Substitutions in a minibinder against a YqcC family protein

The target was a YqcC family protein from Pseudomonadaceae.

Target sequence: MAQALIDLERELRALQMWTVEPPDARRLASGEPFCVDTLDFEEWLQWVFVPRMSDLIAQRGLLPGAAQLAPMGEQAFVHLGRRQQPLLLLLARIDQLSRQLT

Starting binder sequence: SELEDLFRRLRLSERLQRQIIIFVYFVATLAPMGERGSRSEYEAIMRRVIERVEGGALPEDVVRDAISVVVDVAIERLAQ

Computed backbone of the complex, before any changes:
């Protein structure tokens, strides 16, 4: 899992979808679980998913269930055309690896 | 599927259909992360998503029907 999160960051950087500055504090503090109403999917991957998965791995925690990131990516990244393929493969790999953490 | 039947019945835009699918899988992903909202929180989120995508163009009865079905599907997936 740790290597897949590193690869995800590298791919998001290659697509110019990785940002240095966090989203506006108001968007992060929406009061909703995981800021799903205020963040684009790539922003959620960078600022919510990757940090929380990194913490889970560091604490040797288990997941109650497998992630389903690939279906979300298929909907969110249609605009990238063929450039989405490496990113979708990584999301599918992360979903697969998440089953081993359950 | 319940979502496919909903999309056909309410004739929702392709853009809204994509965001609904993202929402359903997003809720299912939240459970593994250890954070889980209440039904009312998910309903409020889905309403804001519809407003963001459609800009208030949909009739309120269509909005309420879509929210009810989508949130039911999302919560049912969490229970599995």
């Amino acid at each position: 899992m740790a290597q897949a999160l590193i690869d995800l960051e590298r791919e998001l950087r290659a697509l110019q979808m990785w940002t240095v500055e966090p989203p506006d504090a108001r968007r992060l503090a929406s009061g909703e679980p995981f800021c799903v109403d205020t963040l684009d999917f790539e922003e959620w991957l960078q600022w919510v998913f990757v940090p929380r998965m990194s913490d889970l791995i560091a604490q040797r925690g288990l997941l109650p269930g497998a992630a389903q990131l690939a279906p979300m990516g298929e909907q969110a990244f249609v605009h990238l055309g063929r450039r989405q393929q490496p990113l979708l493969l990584l999301l599918a790999r992360i979903d697969q690896l998440s089953r081993q953490l359950t | 599927s319940e979502l496919e039947d909903l999309f056909r019945r309410l004739r929702l835009s392709e853009r809204l259909q994509r965001q609904i699918i993202i929402f359903v899988y997003f809720v299912a992903t939240l459970a593994p992360m250890g954070e889980r909202g209440s039904r009312s929180e998910y309903e409020a989120i889905m309403r804001r998503v519809i407003e963001r995508v459609e800009g208030g163009a949909l009739p309120e009865d269509v909005v309420r029907d879509a929210i009810s079905v989508v949130v039911d599907v999302a919560i049912e997936r969490l229970a599995q």

The structures and binding effects described here were computed rather than measured, so they may be mistaken.

The first variant was I22R/R77V, in binder helices 2 and 4. The starting design could not be placed reliably on the target, so neither old residue had assignable contacts. The pair was predicted to diminish binding and was dropped. Its placement was also uncertain, leaving no structural explanation.

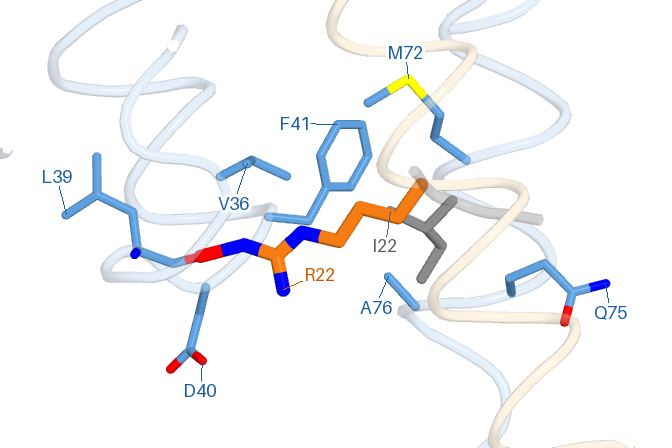
Binder substitution I22R, with the old side chain in gray, the new one in orange, and target residues including V36, M72 and Q75 in blue. The close-ups each come from a single predicted structure, whose polar contacts are dashed; only those that persist from model to model count as bonds in the text.

Y25N/P32S changed two helix 2 residues of the starting design, again with no known contacts. This variant was expected to be a stronger binder and became the best design so far. It took up a defined position, with N25 against target Q68, P71 and M72, and S32 against target G65 and A66. Removing proline may have relieved strain in the helix, although neither substitution was tested alone.

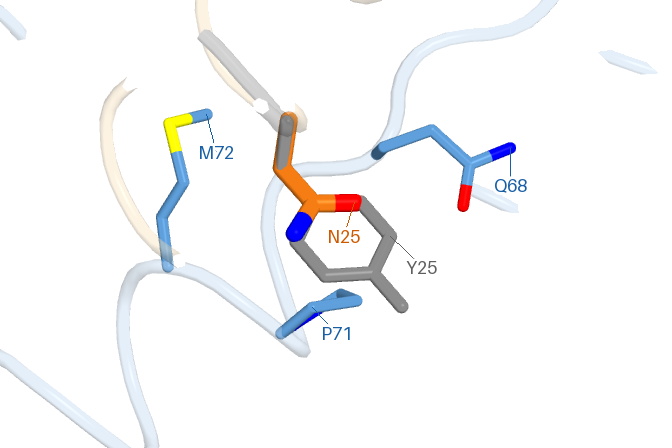
Y25N beside target Q68, P71 and M72.

Next came F26G/I45A. F26 in helix 2 had lain against target F34, V36, W44 and M72, and I45 in helix 3 against target F34. The pair was predicted to boost binding greatly and was carried forward. G26 only grazed the target, while A45 met target P33 and D37. Binder F23 and V27 gained contact with target P33, and F23 also reached target V36, though some contacts elsewhere disappeared. Removing bulk probably let the helices settle differently around this target loop.

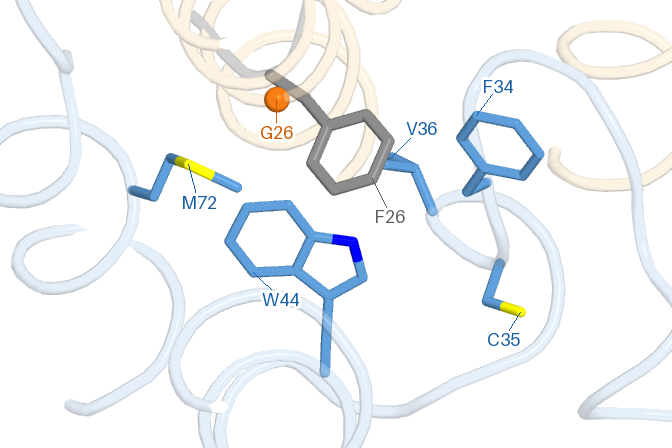
F26G among target F34, V36, W44 and M72.

E41R/A45R put two arginines into helix 3, where E41 had touched target E32 and A45 had touched target P33 and D37. The result was expected to be a much weaker binder. Both arginines formed salt bridges with target E32, and R45 another with target D37, but binder F23 and V27 lost target P33, and binder M33 lost target M53. The long side chains may have won their charge pairs at the expense of more valuable nonpolar packing.

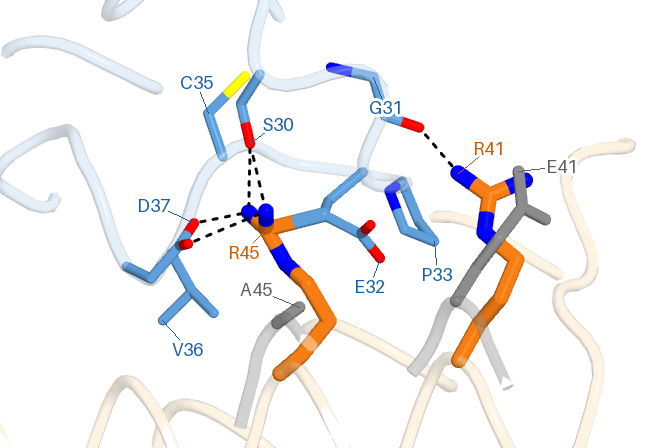
E41R/A45R along the target stretch from S30 to D37.

In S32P/Y42R, the serine being replaced had rested on target G65 and A66, and the tyrosine on target P33. These substitutions were predicted to diminish binding sharply, and the binder no longer had a dependable placement. Proline lacks the backbone NH used in helical hydrogen bonding, and its return plausibly disturbed helix 2, though Y42R could also have contributed.

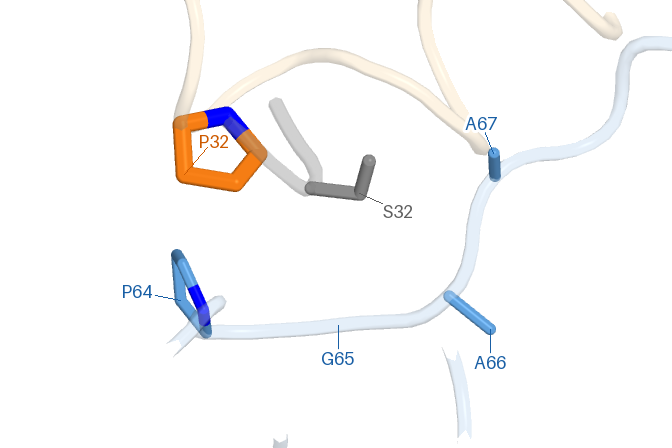
S32P near target P64 to A67, with the variant superimposed on the earlier design's pose.

E35V/G37P altered the loop after helix 2. E35 had touched target F34 and formed a salt bridge with target R52, while lying near the like-charged target E32. The backbone of G37 had hydrogen-bonded to that same glutamate. A much weaker binder was expected. V35 hardly reached target R52, and P37 lay against target P33. Losing both polar interactions probably outweighed any relief from charge repulsion.

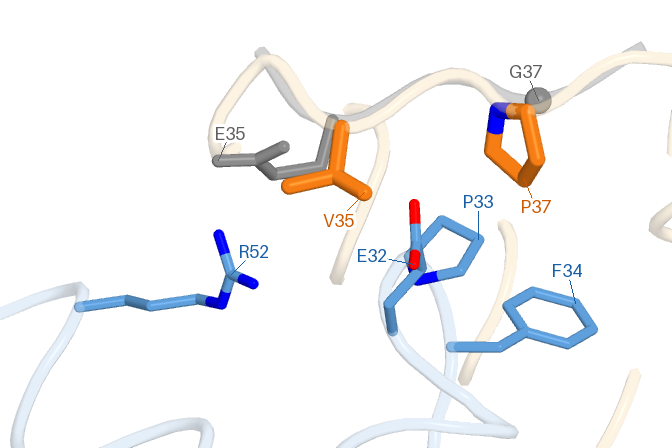
E35V/G37P with target E32, P33, F34 and R52.

T29Y/E35R replaced the same binder glutamate together with T29, which had nestled against target W44, F49 and A67 and hydrogen-bonded to the backbone of target Q68. The combination was predicted to diminish binding greatly. Y29 touched target Q68 and bonded to the backbone of target A66, while R35 found no lasting partner. The binder shifted, gaining contacts through R15 and R18 but losing others through I22 and F23. Tyrosine was probably too large for the threonine's site, and target R52 may have repelled the new arginine.

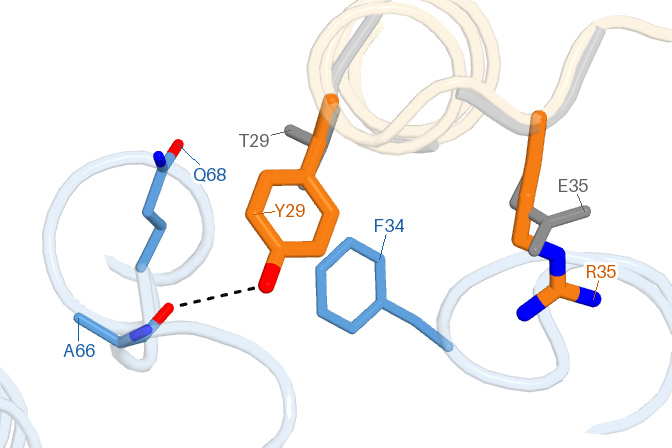
T29Y/E35R with target F34, A66 and Q68, the old binder superimposed on the new pose.

R48Y/R52A replaced two helix 3 arginines. Binder R48 had formed a salt bridge with target D37, while binder R52 had bonded to that residue's backbone and paired with target D40. This variant was expected to be a far weaker binder. Y48 lay against target D37 and T38, A52 made no persistent contact, and binder L30 lost target P33. Neutral side chains apparently could not replace the charge pairing at this acidic patch.

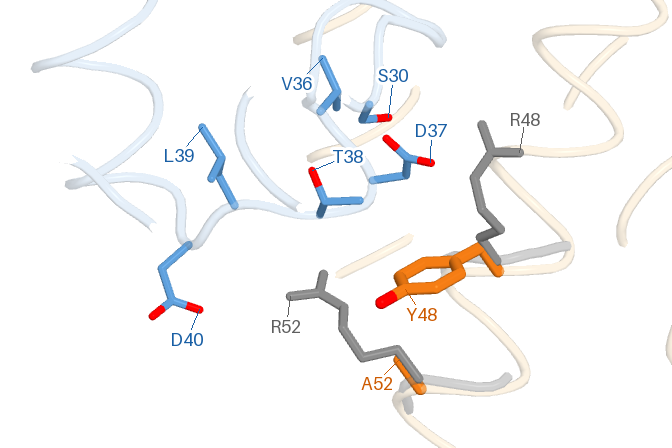
R48Y/R52A near target D37, T38 and D40.

L30A/S32A trimmed two helix 2 residues: L30, which had contacted target P33, F34 and W44, and S32, beside target G65 and A66. The pair was predicted to diminish binding. A32 kept the serine's partners, but A30 only brushed target P33 and F34. The loss of leucine's hydrophobic packing seemed the likelier cause.

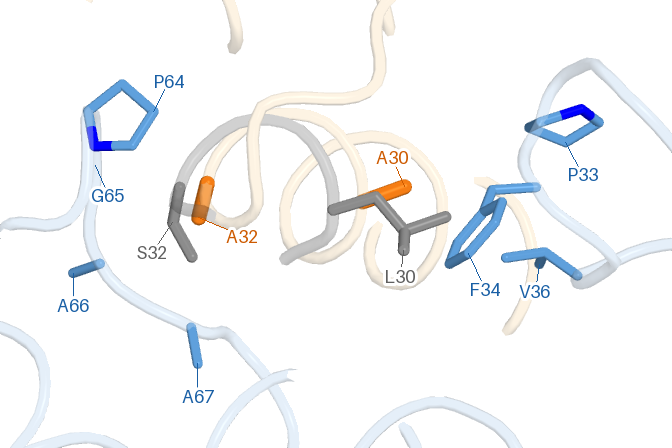
L30A/S32A with target P33, F34, G65 and A66.

A28L/S32A combined the same serine substitution with a change at A28, which had only skimmed target A66 and Q68. This variant was expected to be a stronger binder, and it became the best design so far. L28 rested against target Q68, while A32 stayed on target G65 and A66. Leucine's longer reach may have improved the fit. With S32A present in both a gain and a loss, its own effect remained unclear.

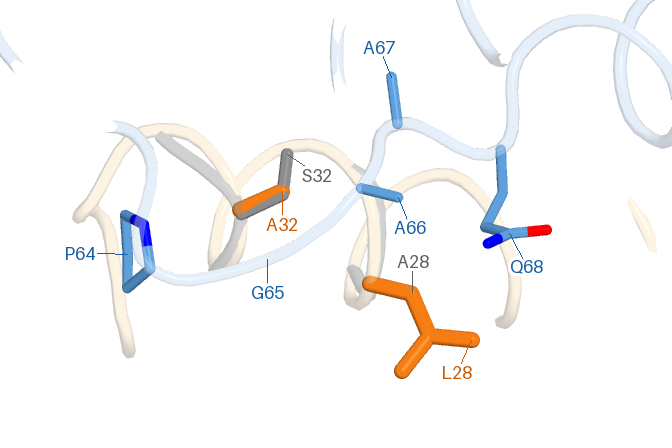
A28L/S32A along target P64 to Q68.

L30I/A32L followed, changing the leucine on target P33, F34 and W44 and the alanine on target G65 and A66. Together they were predicted to diminish binding substantially. I30 kept the two aromatic partners but lost target P33. L32 additionally reached target M53, L63 and A67, while binder M33 lost target M53 and binder A45 lost target P33. The larger residue at 32 may have crowded its neighbour, and the beta-branched isoleucine may have fitted less well.

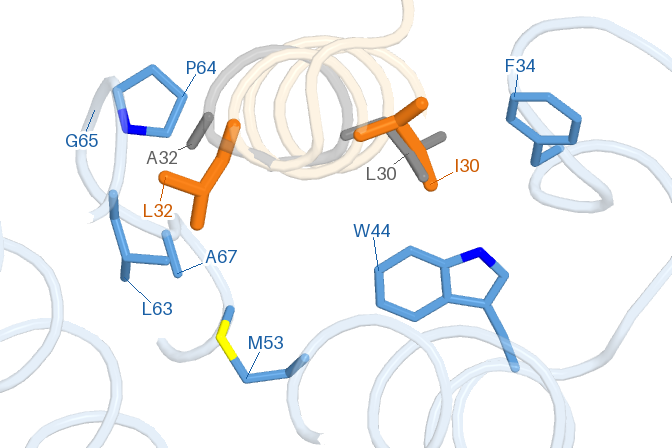
L30I/A32L among target F34, W44, M53, L63 and G65.

In R36K/R52F, binder R36 had made only glancing contact with target E32, and binder R52 had hydrogen-bonded to the backbone of target D37. The variant was expected to be a much weaker binder. Neither new residue held on to the target, and binder F23, V27 and L30 all lost target P33, despite new contacts through binder Y42 and R48. Phenylalanine's side chain cannot supply the hydrogen bond, which may have helped align the target loop.

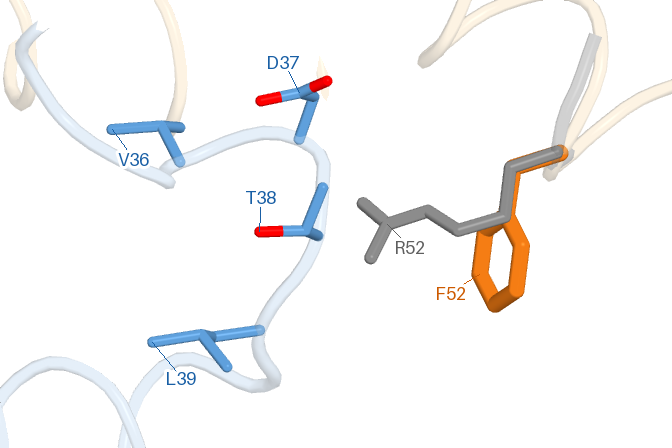
Binder R52F with target V36, D37, T38 and L39.

A32L/R36Y replaced the alanine beside target G65 and A66 and the arginine that grazed target E32. It was predicted to diminish binding by a wide margin. L32 spread across target P64 to A67, and Y36 lightly touched target P33 and F34. Binder F23, V27 and L30 again lost target P33. Both variants containing L32 thus fared poorly, suggesting limited room, but so did both that replaced R36, so the cause could not be separated.

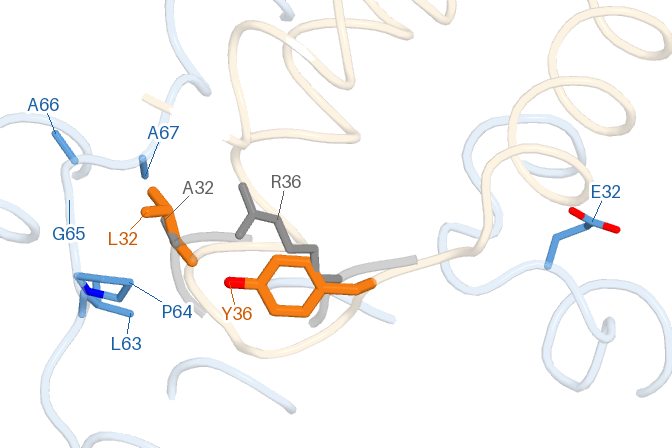
A32L/R36Y with target E32 and L63 to A67.

T29L/G37T changed the threonine that sat against target W44, F49 and A67 and bonded to the target Q68 backbone, plus a glycine now only just touching target E32. The outcome was expected to be a far weaker binder. No reliable binding arrangement emerged, so there were no new contacts to interpret. Leucine's extra bulk and missing hydroxyl were possible causes, as was reduced loop flexibility without glycine.

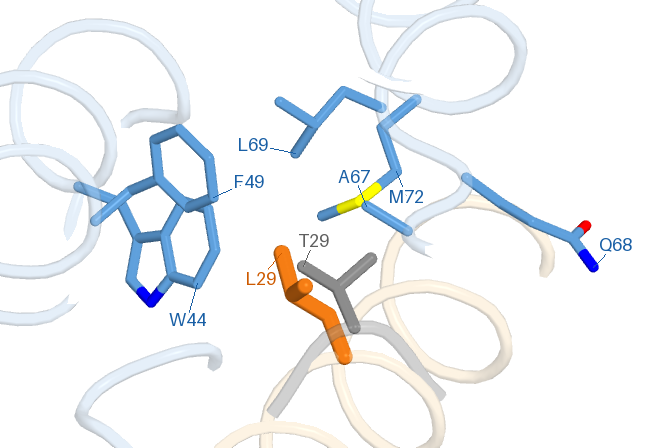
T29L with target W44, F49, A67 and Q68.

For A32E/E41M, the original contacts were target G65 and A66 for the alanine and target E32 for binder E41. The substitutions were predicted to diminish binding greatly. The new glutamate hydrogen-bonded to the backbone of target G65, and M41 still touched target E32, but binder L28 lost target Q68 and binder F23 lost target V36. A long, charged residue at 32 probably fitted poorly against the uncharged target loop, although E41M could have shared responsibility.

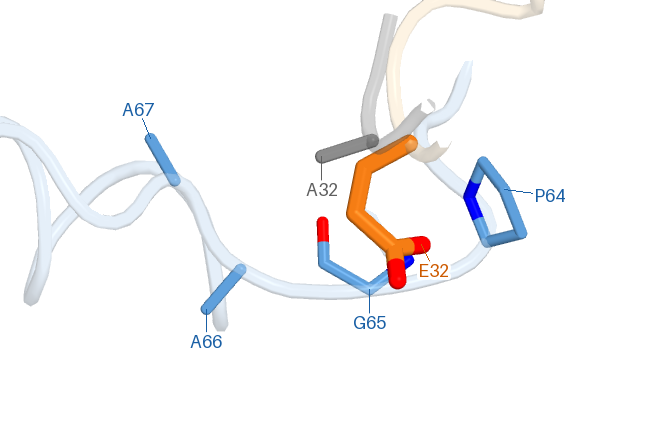
A32E beside target P64, G65, A66 and A67.

A31W/M33D changed two residues in helix 2. A31 had scarcely reached target P64, whereas M33 had lain among target F49, R52, M53 and L56. This variant was expected to be a much weaker binder, and it could not be positioned with any certainty. Aspartate was probably ill suited to methionine's largely hydrophobic site, even with target R52 nearby, and tryptophan may have added crowding.

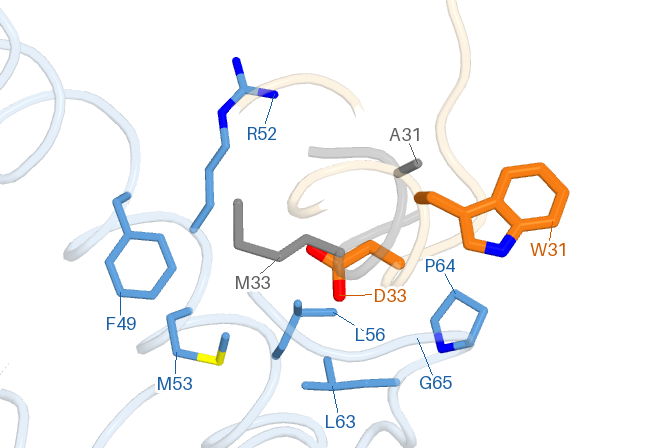
A31W/M33D near target F49, R52, M53, L56 and P64, with the variant superimposed on the earlier design's pose.

The best design overall was the A28L/S32A variant, which differed from the start by Y25N/F26G/A28L/P32A/I45A. It was expected to be a much stronger binder than the starting design, and its interface was modelled with confidence.

Final binder sequence: SELEDLFRRLRLSERLQRQIIIFVNGVLTLAAMGERGSRSEYEAAMRRVIERVEGGALPEDVVRDAISVVVDVAIERLAQ

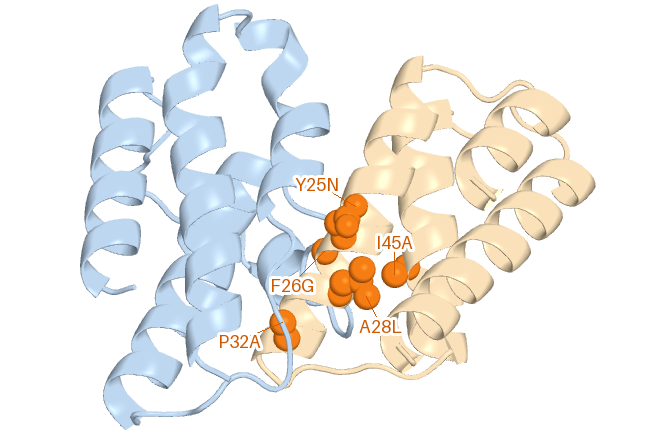
The final complex, with the target in pale blue, the binder in pale orange and side chains that differ from the start as orange spheres.

The predictions favored an interface carried mainly by binder helix 2, though paired substitutions made each positional preference an inference. At its centre were a small, hydrogen-bonding T29 beside target W44, F49 and Q68, a hydrophobic L30 on target P33, F34 and W44, and a flexible, nonpolar M33 on target F49, M53 and L56. Binder N25 and L28 covered target Q68, while binder F23 and V27 held target P33, a contact lost in several poorer variants. Small residues were preferred at three binder positions: glycine at 26, alanine or serine at 32, and alanine at 45.

Around that core, the predictions favored a glutamate at binder position 35 facing target R52, and arginines at binder positions 48 and 52 facing the acidic loop around target D37. They disfavored variants with proline at 32, replacement of the loop glycine at 37, bulk at 29, 32 or 45, or a negative charge at 33. Extra salt bridges or contacts were not enough to improve predicted binding when they came with the loss of this nonpolar packing.